User: The target is an RNA-binding protein from Bacteroidota, possibly just one domain of it: MDNRGNNQTTLKEALKAMLEHYKLKGKLNQSRIRHQWEEMMGPSIANYTRDIKLYQGKLFIIIDSAPLRQELSYGKEKIKRLLNEQLGEEAIQEVIIR

The starting nanobody, numbered sequentially along its chain, is: QVQLVETGGGSVQAGDSLTLSCAASERSISNFKVGWYRQVPGKEREPVAALYPINGNTNYADSVEGRFTISRDNAKNTMYLRMSSLKPEDTAVYYCAAKRLRYGGESKTYWGQGTQVTVSS

The predicted pose of the binder on its target:
Amino acid sequence: MDNRGNNQTTLKEALKAMLEHYKLKGKLNQSRIRHQWEEMMGPSIANYTRDIKLYQGKLFIIIDSAPLRQELSYGKEKIKRLLNEQLGEEAIQEVIIR
Amino acid sequence: QVQLVETGGGSVQAGDSLTLSCAASERSISNFKVGWYRQVPGKEREPVAALYPINGNTNYADSVEGRFTISRDNAKNTMYLRMSSLKPEDTAVYYCAAKRLRYGGESKTYWGQGTQVTVSS
């Protein structure tokens, strides 16, 4: 039996396991941000927040208010810095307000 | 660890103003959620005012909104509660609190020892 097939299958399995670990960590950090959102921003901003998604280092914050979106856009760097500090890692590279 | 010390309590008459101070030591609280609570003997400690760490948003109990103002001076590591138009119903022990919002680590609320505010008719 040709061991090349087994080596390629083992490498493919290892790569899938590594990708699954990174995917799970991203989901965990998203859940952590969602849990803390009101405590960080207060009830007014939380009430206008439709959704929060973290994907490949990009934090999408969906806001149901055009004036509030504009206000939060000026604070993107502070949001990124504080959330990464609270997570204990550089999970967020960019904040996107929509 | 964070130590919090309240000052500024005392006895005043209804309608007077009073400002409470809460000085933090050993660590900066600039990124903490901070707030003031009060307790009347025989009742549960209730929130009065909160100051959130992002955007400086505040929240107040309905009974004090428009009369009380929470603020913070990060350079002095100190928070304040400015109380105006005081009522006898505001009589209580006032506590400051600071909470580091940290996920995955120990999330702890630090409390001061309290300062008495007494408002006479």

Expert: All structures and binding outcomes here are computed rather than measured.

User: In the binder's CDR2, Y52 lies against target residues E39 through P43. What happens to binding with Y52F?

Expert: Nothing really; predicted binding is roughly unchanged. F52 keeps those contacts except M40, suggesting the hydroxyl adds little. The starting design remains the reference.

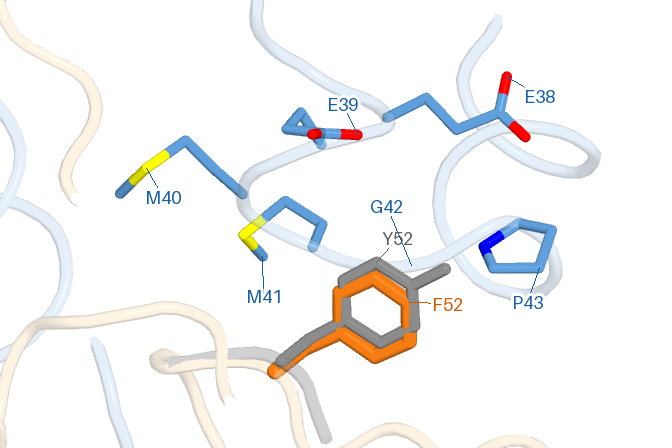
Y52F beside target E39, M41 and P43, with the old side chain gray, the new one orange and target residues blue. These views use one predicted model apiece and draw its polar contacts as dashes; some don't hold up in repeat predictions, and the text doesn't count them.

User: R102 in CDR3 only grazes target Q36 and Q86. Would R102T compromise the binder's hold?

Expert: Unlikely; the predicted hold stays the same. T102 makes a backbone hydrogen bond to Q36, while binder Y103 loses its own to Q86, perhaps an even trade. The reference stands.

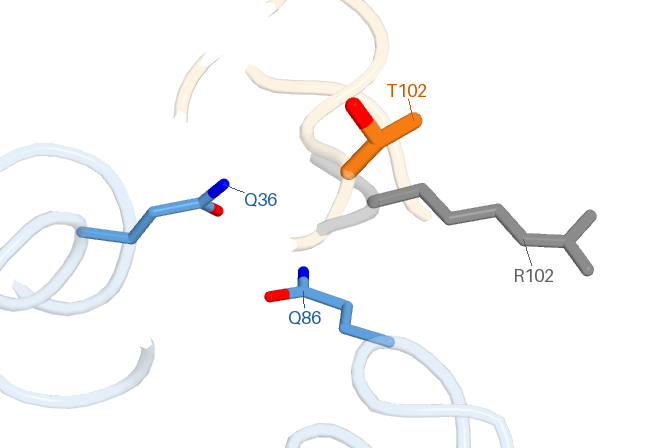
R102T with target Q36 and Q86.

User: R100, also in CDR3, brushes target E85. If I introduce R100H, does binding go down?

Expert: No, it is predicted to hold steady. Histidine is just as peripheral, and binder Y103 gains a hydrogen bond to target R32's backbone without evident benefit. R100 stays.

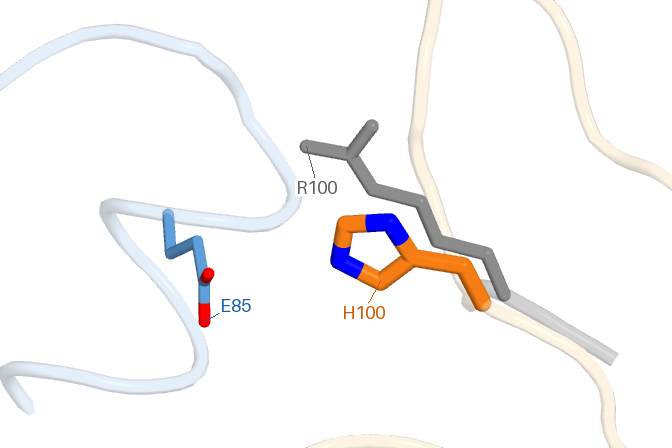
R100H with target E85.

User: CDR3's L101 rests on target E39 and M40, and its backbone hydrogen-bonds to Q86. What does L101R do?

Expert: Predicted binding hardly moves. Arginine instead leans on Q36 and forms a salt bridge with E39, which may offset the lost contacts. The reference is unchanged.

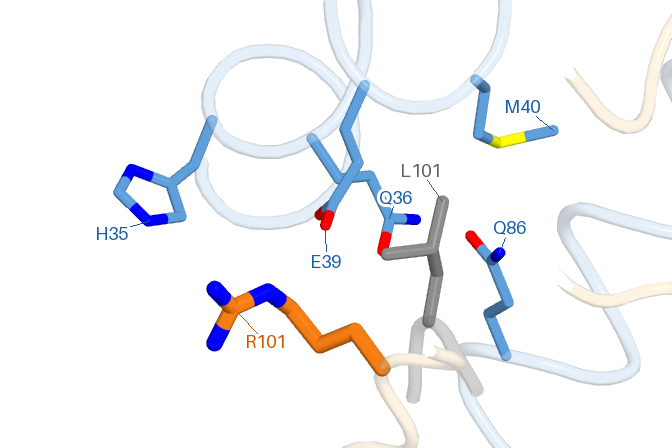
L101R with target Q36, E39, M40 and Q86.

User: Would L101F, replacing that same leucine, weaken the hold?

Expert: Unlikely; the hold is predicted to tighten. F101 lies against target E39, M40 and Q86. Its broad ring probably covers this patch better, although binder K33 loses its salt bridge to E39 and P53 its contact with M40. This becomes the reference.

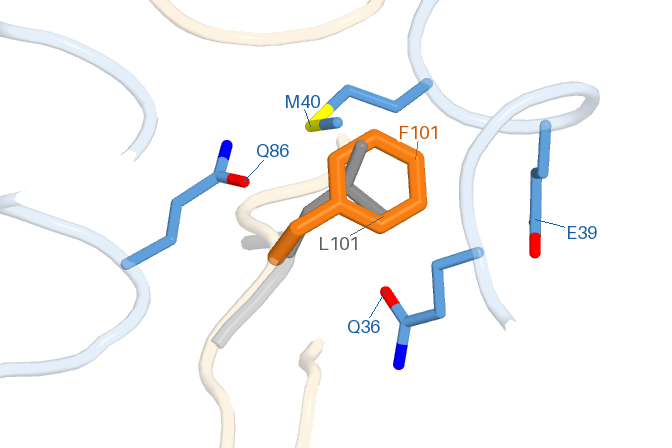
L101F with target E39, M40 and Q86.

User: CDR1's R27 has no stable target contact, and CDR2's N57 hydrogen-bonds to target M41's backbone. Does binding go down with R27F/N57I?

Expert: Yes, it drops in the prediction. F27 finds no lasting contact, and I57 only skims M41, I45 and E71. Losing the hydrogen bond is a plausible cause, but the two mutations aren't separated. Neither is kept.

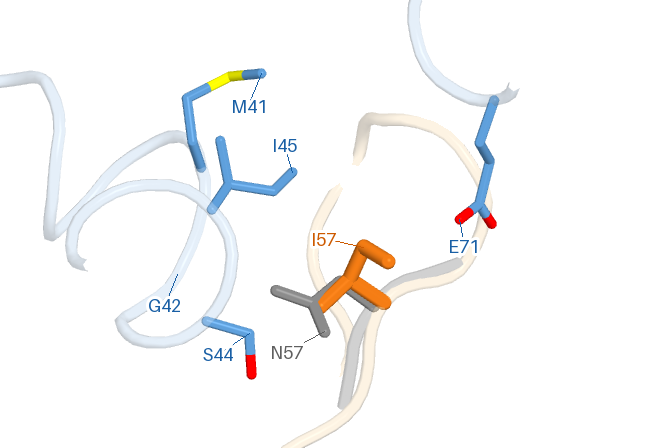
N57I with target M41, I45 and E71.

User: G105 in CDR3 makes no consistent contact with the target. What happens with G105P?

Expert: Predicted binding improves greatly, making this the reference. P105 has no consistent contact either, so contacts don't explain the gain. Proline restricts the backbone and may hold CDR3 in a favorable shape.

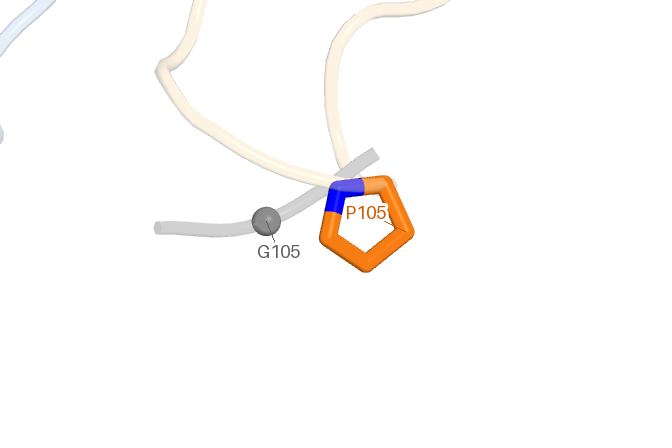
G105P, with no target residue close enough to draw.

User: F101 covers target E39, M40 and Q86, while CDR3's Y103 rests on target R32 and pairs backbones with Q86. Would F101R/Y103H compromise the hold?

Expert: Yes, the predicted loss is large, and no reliable bound arrangement emerges. Arginine was tolerated at 101 in the starting design, so the cause could be H103, the loss of both large rings, or a different fit in the proline-containing loop. The reference stands.

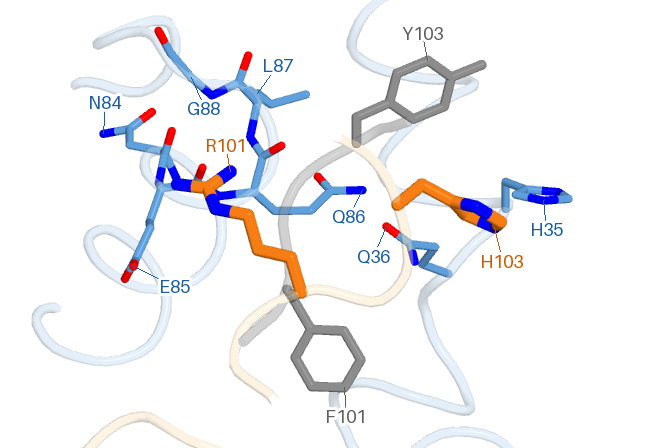
F101R/Y103H laid onto the earlier design's pose, with target H35, Q36 and Q86.

User: CDR1's S30 makes a backbone hydrogen bond to target K78, and CDR3's G104 has no regular contact. If I introduce S30D/G104L, does binding go down?

Expert: No, predicted binding goes up. D30 keeps that bond and adds a salt bridge to target R81, while L104 grazes target R32. Binder N31 now rests on L82, R102 hydrogen-bonds to E85's backbone and S107 to Q36, though R100 loses a salt bridge to E85. An acid suits the basic K78 and R81, but neither mutation can be credited alone. Both enter the reference.

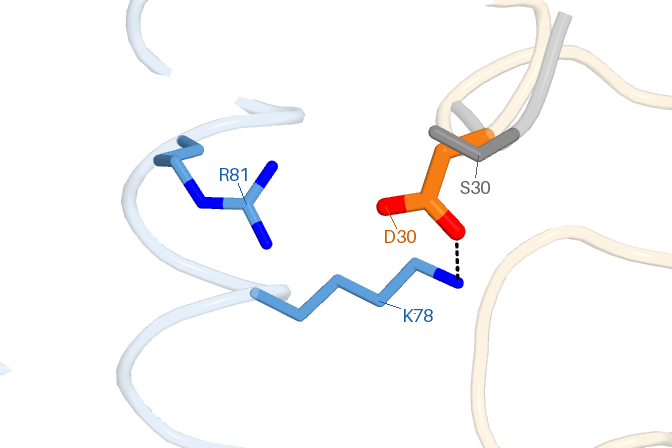
S30D with target K78 and R81.

User: In CDR2, N55 hydrogen-bonds to target E71 and touches L72, while N57 bonds to M41's backbone and touches I45. What happens with N55S/N57S?

Expert: Predicted binding gets weaker. Both serines make only glancing contact, probably being too short to replace the amides. Binder D30 also loses K78 and R81, and P53 loses L82, although R100 regains its E85 salt bridge. Both asparagines stay.

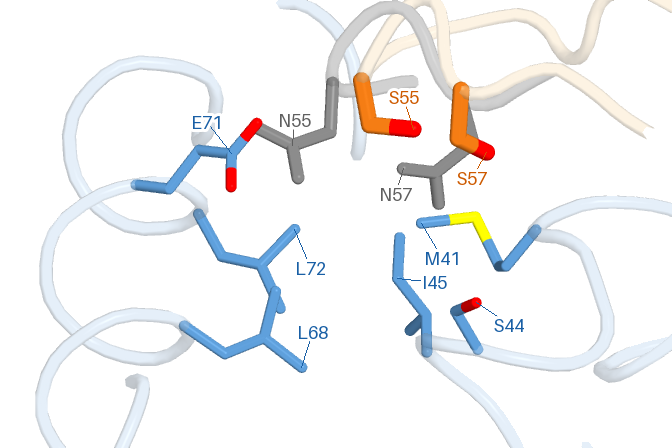
N55S/N57S with target M41, I45, E71 and L72.

User: CDR1's N31 sits on target L82, and CDR2's I54 nestles among M41, I45, K78, I79 and L82. Would N31D/I54L loosen the hold?

Expert: Yes, the modelled hold loosens. D31 forms salt bridges with K78 and R81 but sits near the like-charged E85, and binder D30 loses R81. L54 trades I45 and L82 for L72, and binder N55 loses its bond to E71. Either charge crowding or poorer packing could be responsible. Neither mutation is kept.

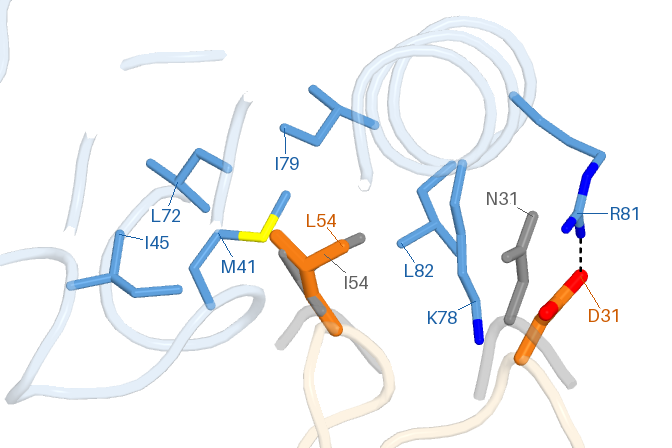
N31D/I54L with target M41, K78, I79, R81 and L82.

User: Binder F32 in CDR1 has no persistent target contact, and I54 fills that mostly hydrophobic patch. Does binding go down with F32L/I54L?

Expert: Yes, it is predicted to drop. L32 makes no persistent contact, and L54 again leaves target I45 and L82 for L72. Binder D30 loses its R81 salt bridge and R102 its bond to E85, while R100 pairs with E85. The shared I54L is a suspect, though F32L might disturb CDR1. The reference stands.

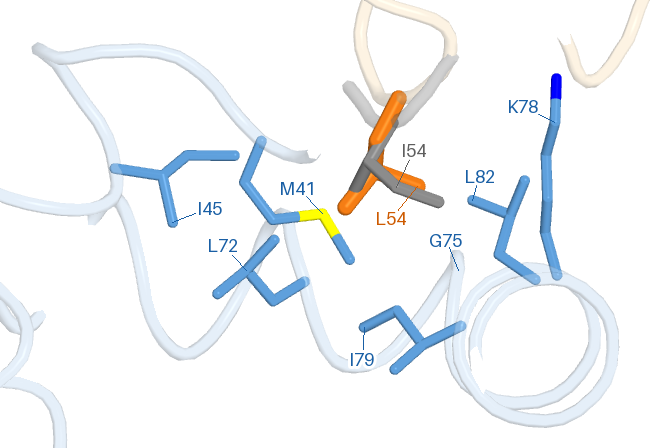
I54L with target M41, I45, L72, I79 and L82.

User: What about N55S alone, replacing the asparagine that contacts target E71 and L72?

Expert: Predicted binding weakens. S55 just brushes I45 and E71, and binder P53 loses its hold on K78 and L82. The longer amide seems to help seat the loop, and its loss could account for N55S/N57S without implicating N57. N55 stays.

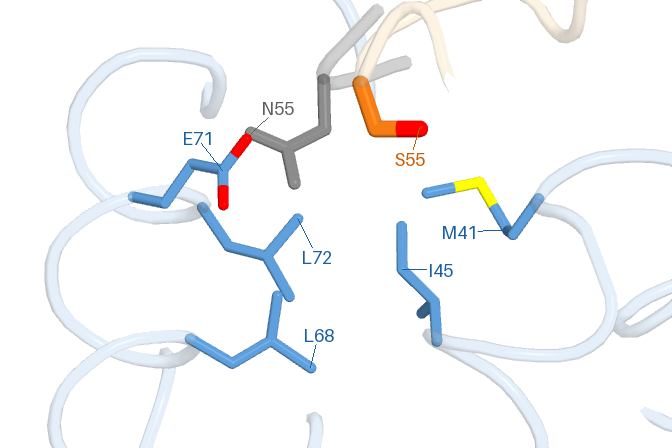
N55S with target I45, E71 and L72.

User: CDR3's L104 lightly touches target R32. Would L104F compromise the hold?

Expert: Unlikely; the predicted hold is about the same. F104 grazes target Q86 instead, so neither side chain appears to pack substantially. Framework R72 is no longer near the like-charged target K78, to no clear advantage. L104 stays.

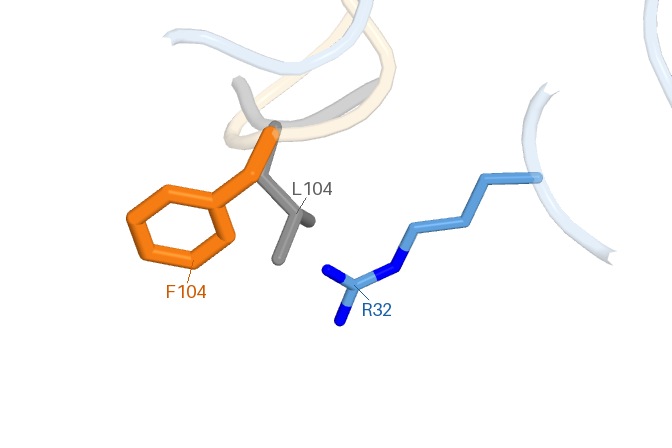
L104F with target R32.

User: I54 contacts target M41, I45, K78, I79 and L82, and N55 contacts E71 and L72. If I introduce I54L/N55S, does binding go down?

Expert: Yes, the predicted drop is large. L54 shifts onto M40, M41, L82 and L83, and both new residues hydrogen-bond to the target backbone around M40 and M41. Binder N31, K33 and Y52 gain contacts, while D30 loses K78, P53 loses L82 and R102 loses its bond to E85. CDR2 apparently settles into a less favorable position despite the new bonds. The reference stands.

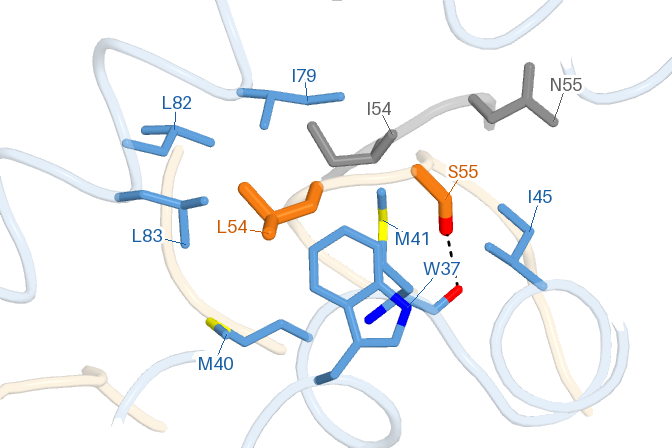
I54L/N55S with target M40, M41, L82 and L83.

User: And what happens with I54L alone, in that same patch around target M41 and I79?

Expert: Predicted binding gets weaker. Leucine keeps M41, K78 and I79 but swaps I45 and L82 for L72, and binder N55 loses its bond to E71. The two side chains are the same size, so isoleucine's branching near the backbone probably fits better. I54 stays.

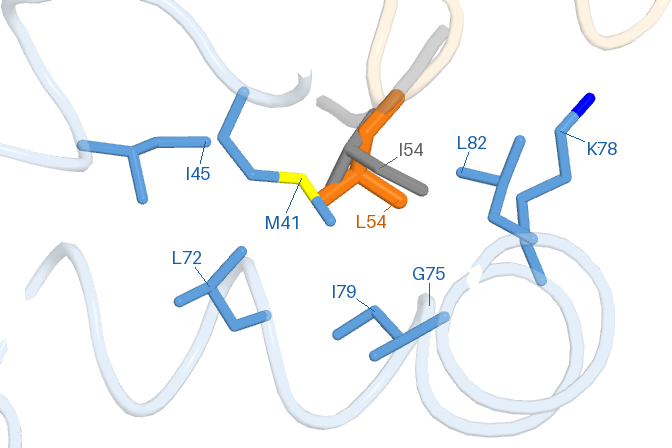
I54L with target M41, I45, L72, I79 and L82.

User: Which design is best overall?

Expert: The one carrying S30D/L101F/G104L/G105P, which has a confidently modelled interface and is predicted to bind far better than the start: QVQLVETGGGSVQAGDSLTLSCAASERSIDNFKVGWYRQVPGKEREPVAALYPINGNTNYADSVEGRFTISRDNAKNTMYLRMSSLKPEDTAVYYCAAKRFRYLPESKTYWGQGTQVTVSS

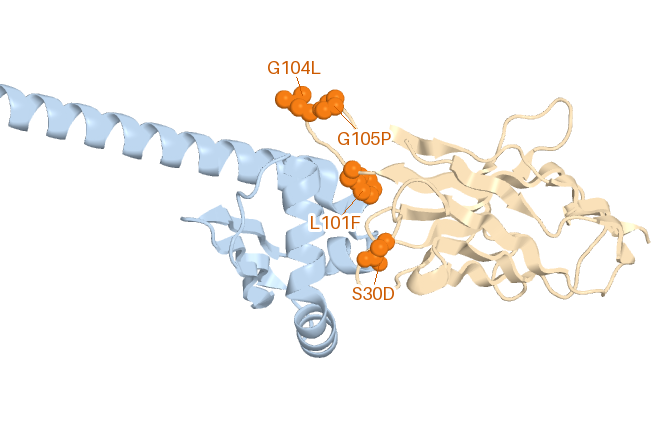
The whole final complex, with the target pale blue, the binder pale orange and side chains that differ from the start as orange spheres.

User: What does this target want from a binder?

Expert: The predictions favor isoleucine at binder position 54, set among target M41, I45, I79 and L82, with N55 reaching E71. Beside them, an aromatic ring at 52 covers target E39 and M41 through P43. N57 bonds to M41's backbone, though its own contribution is unresolved.

In CDR3, they favor phenylalanine at 101 over target E39, M40 and Q86, and proline at 105, possibly for loop shape. K99 pairs with E39, and Y103 contacts target R32, H35 and Q86. D30 facing target R81 helps in combination with L104. Positions 100, 102 and 104 tolerate the alternatives tried.

The mutations to avoid are I54L and N55S, especially together, and F101R/Y103H. A second acid at 31 and isoleucine at 57 are doubtful, though each appears only in a pair. Around CDR2, predicted binding seems to depend on preserving the fit more than on adding hydrogen bonds.